Mutations in a nanobody designed against DivK

Target, the bacterial polar-differentiation response regulator DivK: MKKILIIEDNEKNLKLFSIITRSLGYEILTAENGAKGVAIAKKEFPRLVLILMDIQMPVMDGITALNMLKSDQRTAGIPVIALTSFAMAGDRKRLLAEGFTGYISKPIDKNQFLKSVKKTIKVSK

Starting nanobody (VHH): QVQLQESGGGLVQSGGSLRLSCAASRNSFDFNVIGWYRQAPGNQRELVASIRSGGTTNYVDSVKGRFTISRDIAENTVYLQMNSLNPEDTAVYYCKGYEISRRGIQFYWGKGTQVTVSS

Modelled complex:
């Protein structure tokens, strides 16, 4: 079964994103920080189709986590969508240049969130 | 404007050690993360190690146990101690700093220092 990993330190956001994303028919994996998220990705990579990742997190931030994932050929090809409160156009450009596949600003709009997730999975196939 | 300057690269025999330095024109403690990246010919630039402002370090698997990232706040400098070097560690090593704040995300790169490990 194909899986989506959500990496988010805020418990309420993690629950919200999980509920919304589960409607797409994937198994949902969750992690509370970048370090746990990278570990799960290395374990689950054959079936992991997408990572949704917050940028500001304790222990390991989303930028570091992204680069850890890219350093391992097993996980380097998994698309990663940044979840962030930083909505300025310059922030988006810098995140995409870093290697994020996409960008979703918080607070999320359910319909736009699902549209972005579906688009990213479809293009990555 | 923030500038990062790497030094300490060079030629070393397999099994040897080098210590890289990354000096910042601004207090390196103010960066959320400072990291070392490397790029071998024909390859993408890849993370090697990082250190957060709070001191937490992260390493990619290929360097764990051999490399140590550290910082000297007073000298405004981040170090990469590289031990048990092998030819696969040959690359240009870059220092990268970034800030993640409510004003946005800013990245700063050094110009790089060459490390060559001979067999």
């Amino acid at each position: 079964m194909k899986k989506i990993l959500i990496i988010e330190d805020n418990e309420k956001n993690l629950k919200l994103f999980s509920i919304i994303t589960r409607s797409l028919g994937y198994e949902i994996l969750t992690a509370e920080n970048g370090a746990k998220g990278v570990a799960i990705a290395k374990k689950e990579f054959p079936r992991l189709v997408l990572i949704l990742m917050d940028i500001q997190m304790p222990v390991m931030d989303g930028i570091t986590a992204l680069n850890m994932l890219k350093s391992d050929q097993r996980t380097a090809g998994i698309p990663v969508i940044a979840l962030t409160s930083f909505a300025m156009a310059g922030d988006r450009k810098r995140l995409l240049a870093e290697g994020f596949t996409g960008y979703i600003s918080k607070p999320i709009d359910k319909n736009q969130f699902l549209k972005s997730v579906k688009k990213t999975i479809k293009v990555s196939k | 404007q923030v500038q990062l300057q790497e030094s300490g690269g060079g030629l070393v025999q397999s099994g040897g050690s080098l210590r890289l330095s990354c000096a910042a024109s601004r207090n390196s403690f103010d960066f959320n993360v400072i990291g070392w990246y490397r790029q071998a010919p024909g390859n993408q630039r890849e993370l090697v190690a990082s250190i957060r402002s709070g001191g937490t370090t992260n390493y990619v698997d290929s360097v764990k146990g051999r490399f140590t990232i550290s910082r000297d706040i007073a000298e405004n400098t981040v170090y990469l101690q590289m031990n048990s070097l092998n030819p696969e560690d040959t690359a240009v090593y870059y220092c990268k700093g970034y800030e993640i704040s409510r004003r946005g995300i800013q990245f700063y790169w050094g110009k790089g220092t060459q490390v060559t490990v001979s067999s």

The site on DivK combined helical residues, including Ile63, Thr64, Asn67, Met68, Asp91, Arg94, Leu95 and Glu98, with loop residues, including Ile55, Gln56, Val59, Met60, Asp61 and Phe86. The starting nanobody met it with CDR2, CDR3 and part of its framework. Residues are numbered sequentially along each chain, not by an antibody scheme. All structures, and all judgments of whether binding rose, fell or held, came from computation and not from measurement. Each design was compared with the parent sequence, meaning the best one up to that point, and every mutation was in the nanobody.

1. Asn58→Leu, in CDR2, gave a poorer predicted binder. The asparagine had rested against target Met60 and Thr64; the leucine kept Met60 but exchanged Thr64 for Met68. Although leucine would ordinarily suit a methionine-rich surface, added hydrophobicity was evidently not enough here, and the mutation was dropped.

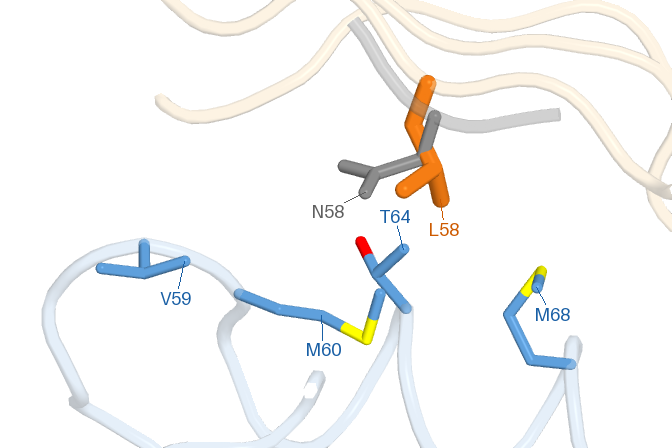
Asn58→Leu beside target Val59, Met60, Thr64 and Met68, with the old side chain in gray, the new one in orange and target residues in blue. Dashes in these pictures mark polar contacts in a single prediction; the text counts only contacts that most of the models share.

2. Ser101→Asp, in CDR3, was predicted to be harmless. Both the serine and the aspartate only grazed target Phe86. The position probably lay far enough toward the edge of the interface for a negative charge to stay in solvent. With nothing gained, Ser101 was retained.

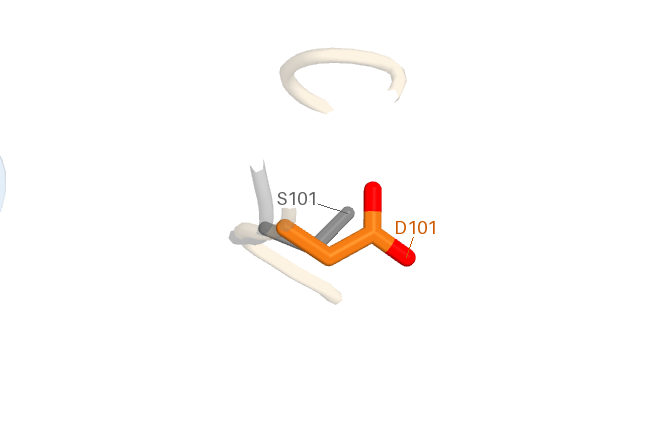
Ser101→Asp, with no target residue near enough to be drawn.

3. With Lys96→Asn, in CDR3, predicted binding was weaker. The lysine had formed a salt bridge with target Glu98, whereas the shorter, neutral asparagine made no lasting contact with DivK. Loss of that charge pair was the likely cost, and Lys96 stayed.

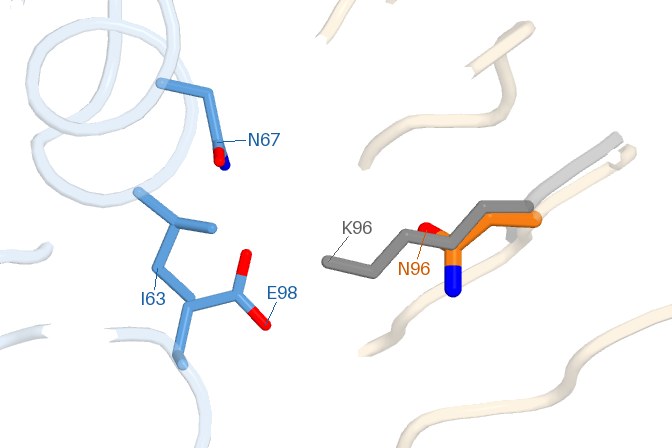
Lys96→Asn with target Ile63, Asn67 and Glu98.

4. Ile100→Leu, in CDR3, was predicted to be helpful. The isoleucine had lain against target Gln56 and Phe86. The leucine preserved those contacts, reached target Ile55 and gained a backbone hydrogen bond to Gln56. The two residues are isomers, but leucine branches one carbon farther from the backbone, which may have let it sit deeper among the hydrophobic side chains while the main chain approached Gln56. This design became the parent sequence.

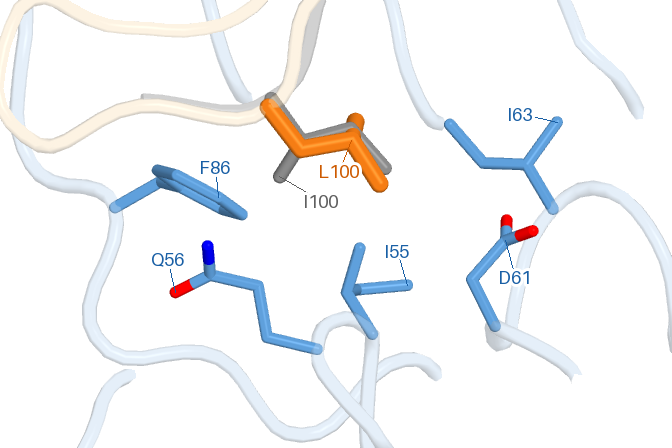
Ile100→Leu with target Ile55, Gln56, Asp61, Ile63 and Phe86.

5. The design carrying Ile105→Gln, in CDR3, was expected to be a much weaker binder. The isoleucine had nestled against target Phe86, Asp91 and Leu95 while its backbone hydrogen-bonded to Asp91 and Arg94. The variant could not be placed on the target with confidence, so its contacts were unknown. A polar amide was presumably a poor substitute beside phenylalanine and leucine, and Ile105 was kept.

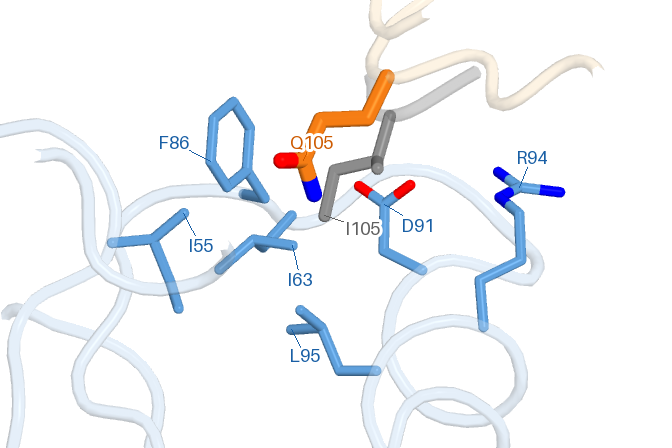
Ile105→Gln, laid onto the pose of the parent sequence, with target Phe86, Asp91, Arg94 and Leu95.

6. Asn58→Phe produced a better predicted binder. Where the asparagine had touched target Met60 and Thr64, the phenylalanine lay against Val59 and Met60. A flat aromatic ring can cover valine and methionine side chains well, and it engaged Val59, which the leucine of design 1 had not. Shape may therefore have mattered more than hydrophobicity alone. Phe58 was carried forward together with Leu100.

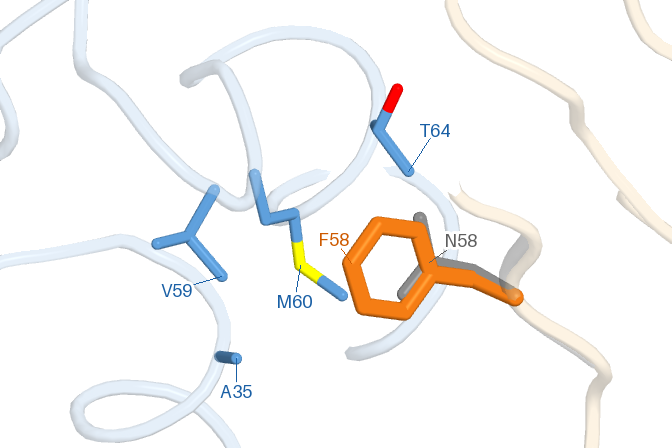
Asn58→Phe with target Ala35, Val59, Met60 and Thr64.

7. Leu100→Ile, a return to the starting residue, left predicted binding much weaker. In the parent sequence, the leucine contacted target Ile55, Gln56, Asp61 and Phe86. The isoleucine retained only the packing against Gln56 and Phe86 and lacked the backbone hydrogen bond to Gln56. Nearby, nanobody Tyr98 lost its hydrogen bonding to target Thr64. This supported design 4 and suggested that leucine helped to seat the neighboring part of CDR3 as well. Leu100 remained.

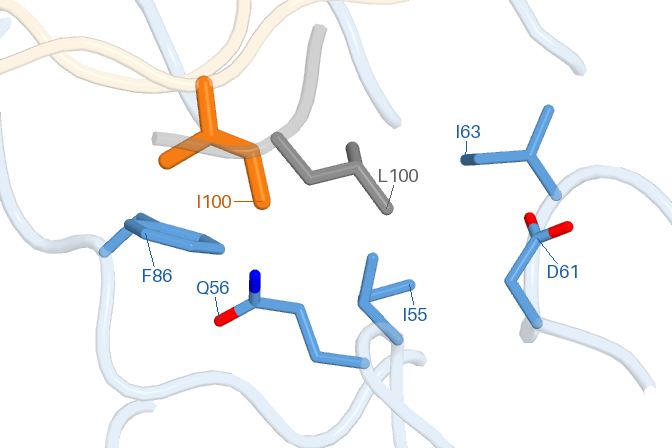
Leu100→Ile with target Ile55, Gln56, Asp61, Ile63 and Phe86.

8. The design with Glu99→Asp, in CDR3, was expected to be a stronger binder. Neither acidic residue made a persistent contact with DivK, but farther along the loop nanobody Arg103 came to rest against target Met88. Shortening the side chain while keeping its charge may have adjusted the conformation of CDR3, although contacts at position 99 itself offered no explanation. Asp99 joined Phe58 and Leu100 in the parent sequence.

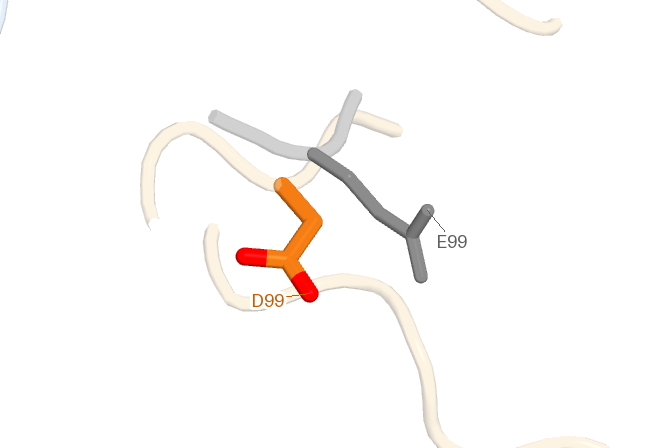
Glu99→Asp, with no target residue within drawing range.

9. Tyr98→Glu, in CDR3, was predicted to be very harmful. The tyrosine had hydrogen-bonded to target Asp61 and Thr64 and packed against Asp61 and Ile63. The glutamate still touched Ile63, but it lost the hydrogen bonds and brought a negative charge close to target Asp61. Nanobody Leu100 also parted from target Ile55, and nanobody Arg103 from Met88. Removal of the ring and its hydroxyl, compounded by charge repulsion, probably unsettled the loop. The mutation was discarded.

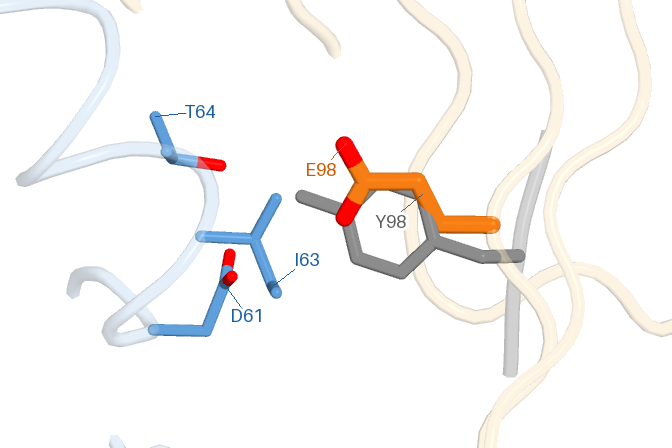
Tyr98→Glu with target Asp61, Ile63 and Thr64.

10. Leu100→His yielded a much poorer predicted binder. The histidine hydrogen-bonded to target Gln56 and packed against Gln56 and Phe86, but gave up the leucine's contacts with Ile55, Asp61 and Ile63. Elsewhere, nanobody Phe58 gained a contact with target Thr64, while Tyr98 lost its hydrogen bond to that residue, Arg103 left target Met88 and Ile105 no longer packed against target Asp91. Like isoleucine, histidine failed to reach Ile55, suggesting that the pocket favored both the shape and the nonpolar character of leucine. Leu100 was again kept.

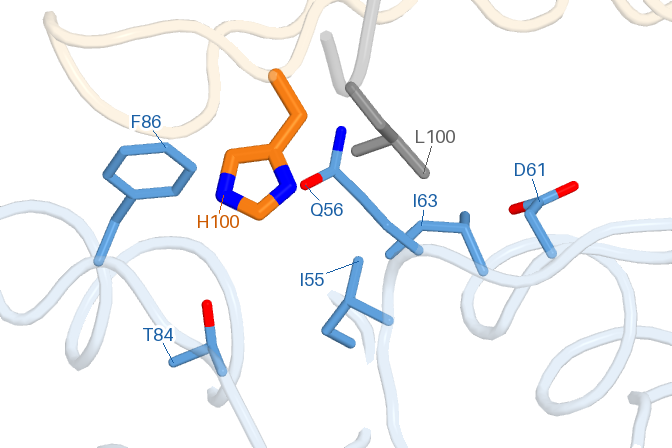
Leu100→His with target Ile55, Gln56, Asp61, Ile63 and Phe86.

11. When Ile105→Gln was made in the current parent sequence, predicted binding was again much weaker. This time the nanobody settled into a shifted pose, in which the glutamine touched only target Phe86. The packing against Asp91 and Leu95 was gone, as was the backbone hydrogen bonding to Asp91 and Arg94. The hydrophobic side chain thus appeared to hold the main chain where it could make those bonds, and Ile105 stayed.

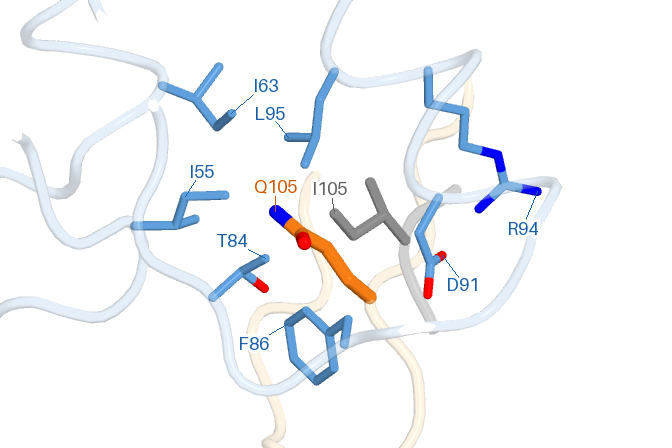
Ile105→Gln with target Phe86, Asp91, Arg94 and Leu95.

12. Ser101→Thr left predicted binding essentially unchanged. The serine had only brushed target Gln56, and the threonine had no consistent contact. Together with design 2, this indicated a peripheral position that tolerated small polar or acidic side chains. The parent sequence was not altered.

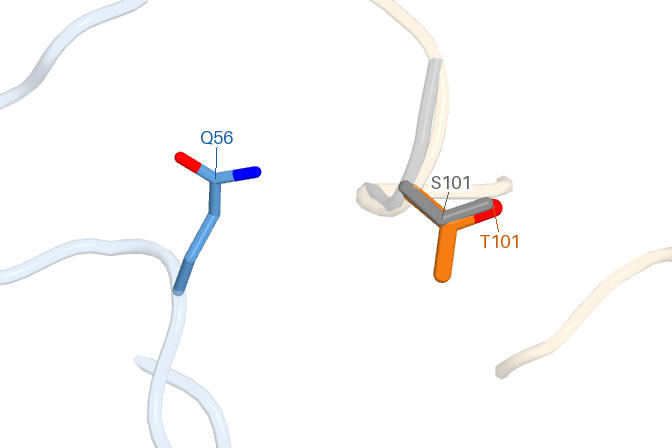
Ser101→Thr beside target Gln56.

13. Phe58→Asn, which restored the starting residue, was predicted to be harmless. The asparagine kept the contact with target Met60 and lost the one with Val59. The advantage of phenylalanine in design 6 was therefore not reproduced once Asp99 was present, and the contacts did not show why. Phe58 was retained, but its contribution appeared uncertain or dependent on the rest of the sequence.

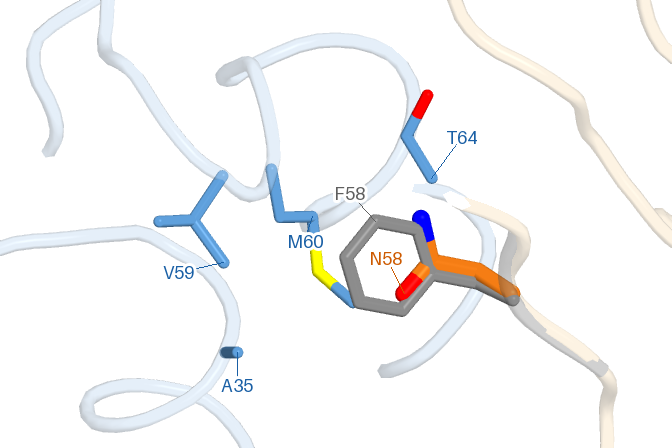
Phe58→Asn with target Ala35, Val59, Met60 and Thr64.

14. The Tyr98→Lys design was a much poorer predicted binder. No reliable pose was obtained to compare with the tyrosine's contacts to target Asp61, Ile63 and Thr64. A lysine might in principle have paired with Asp61, yet both charges had now fared badly at this position. The repulsion in design 9 was thus probably only part of the problem, and the site seemed to need a rigid ring with a hydrogen-bonding tip. Tyr98 remained.

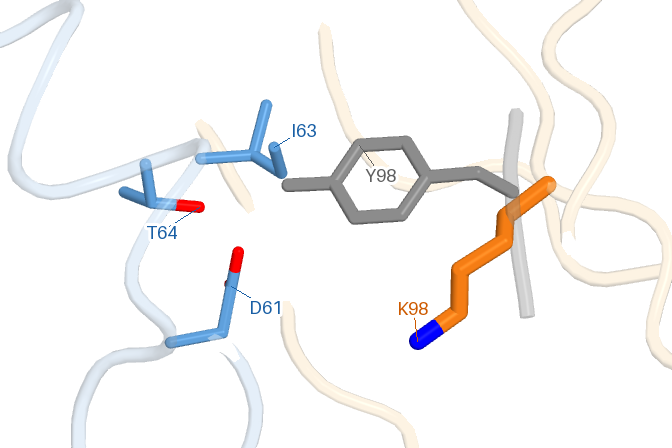
Tyr98→Lys, superimposed on the pose of the parent sequence, with target Asp61, Ile63 and Thr64.

15. Phe107→His, in CDR3, was predicted to be strongly harmful. The phenylalanine had lain against target Ile63, Arg94 and Glu98, and without it the model found no dependable arrangement of the complex. Histidine is aromatic but smaller and more polar, so it probably covered Ile63 and the aliphatic stems of the charged residues less well. The mutation was not adopted.

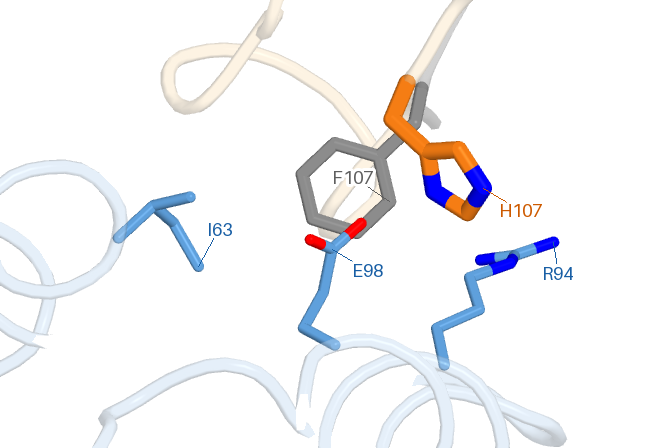
Phe107→His with target Ile63, Arg94 and Glu98.

16. Predicted binding was weaker after Ser50→Lys, in CDR2. The serine had scarcely reached target Thr64, whereas the lysine packed against it and hydrogen-bonded to Thr64 and Asn67. Nanobody Arg52 gained a hydrogen bond to the backbone of target Val59, and nanobody Phe58 moved from Val59 to Thr64. The added contacts did not account for the outcome. One possibility was that confining a long, charged side chain without an acidic partner cost more than its hydrogen bonds returned. Ser50 was kept.

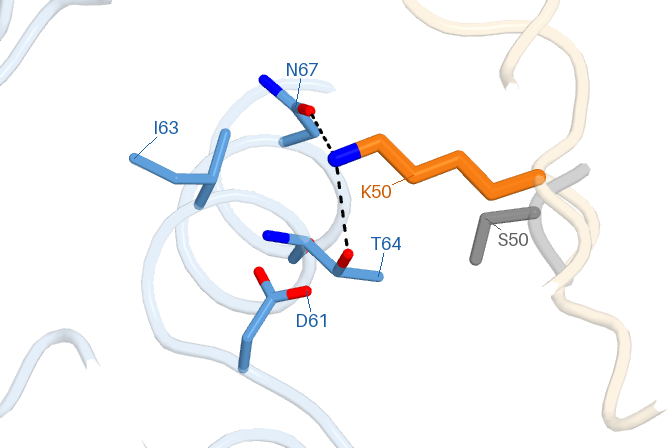
Ser50→Lys with target Asp61, Ile63, Thr64 and Asn67.

17. With Arg52→Asp, in CDR2, the nanobody was expected to be a much weaker binder. The arginine had leaned against target Val59, and the variant had no well-defined pose. That modest contact hardly explained so large an effect. Aspartate lacks the long stem of arginine and reverses its charge, which may have been unfavorable near the loop bearing target Asp61, but these effects were not separated. Arg52 stayed.

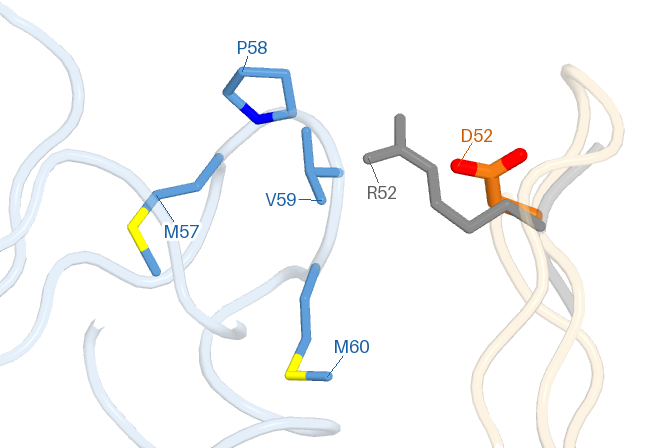
Arg52→Asp with target Met57, Pro58, Val59 and Met60.

The best sequence overall was design 8, which carried Asn58→Phe/Glu99→Asp/Ile100→Leu. It was a far better predicted binder than the starting nanobody, and its interface was modelled with confidence.

Final nanobody: QVQLQESGGGLVQSGGSLRLSCAASRNSFDFNVIGWYRQAPGNQRELVASIRSGGTTFYVDSVKGRFTISRDIAENTVYLQMNSLNPEDTAVYYCKGYDLSRRGIQFYWGKGTQVTVSS

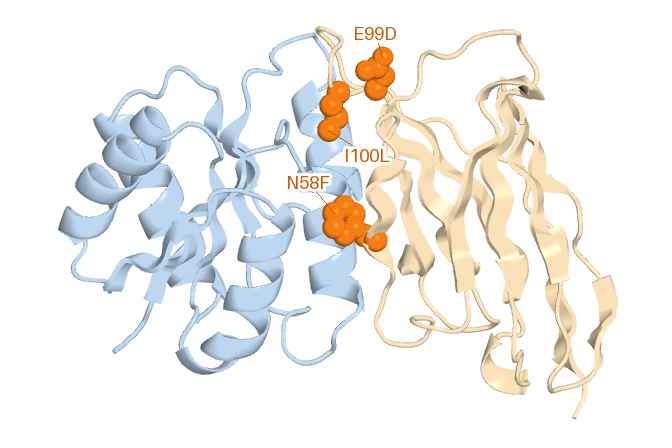
The whole final complex, with DivK in pale blue, the nanobody in pale orange and the side chains that differ from the start as orange spheres.

The predictions favored a binder that covered the hydrophobic surface around target Ile55, Ile63, Phe86 and Leu95 with closely fitting CDR3 side chains. In the nanobody, these were tyrosine at 98, whose ring lay on target Ile63 and which hydrogen-bonded to Asp61 and Thr64; leucine at 100, reaching target Ile55; isoleucine at 105, against target Phe86 and Leu95; and phenylalanine at 107, against target Ile63, Arg94 and Glu98. Around this core, they favored lysine at 96 to pair with target Glu98, arginine at 52 beside target Val59, and aspartate over glutamate at 99, probably for an indirect effect on the loop. Phenylalanine at 58 was a less certain preference, and position 101 accepted serine, threonine or aspartate. Framework Tyr37 and Leu47 contacted target Asn67, and framework Asp61 paired with target Lys42, but none of these was varied.

The predictions disfavored either charge at nanobody position 98, polar replacements at 100, 105 and 107, isoleucine at 100, leucine at 58, lysine at 50, and loss of the basic residues at 52 and 96. On this surface, well-shaped nonpolar packing appeared to count for more than additional hydrogen bonds.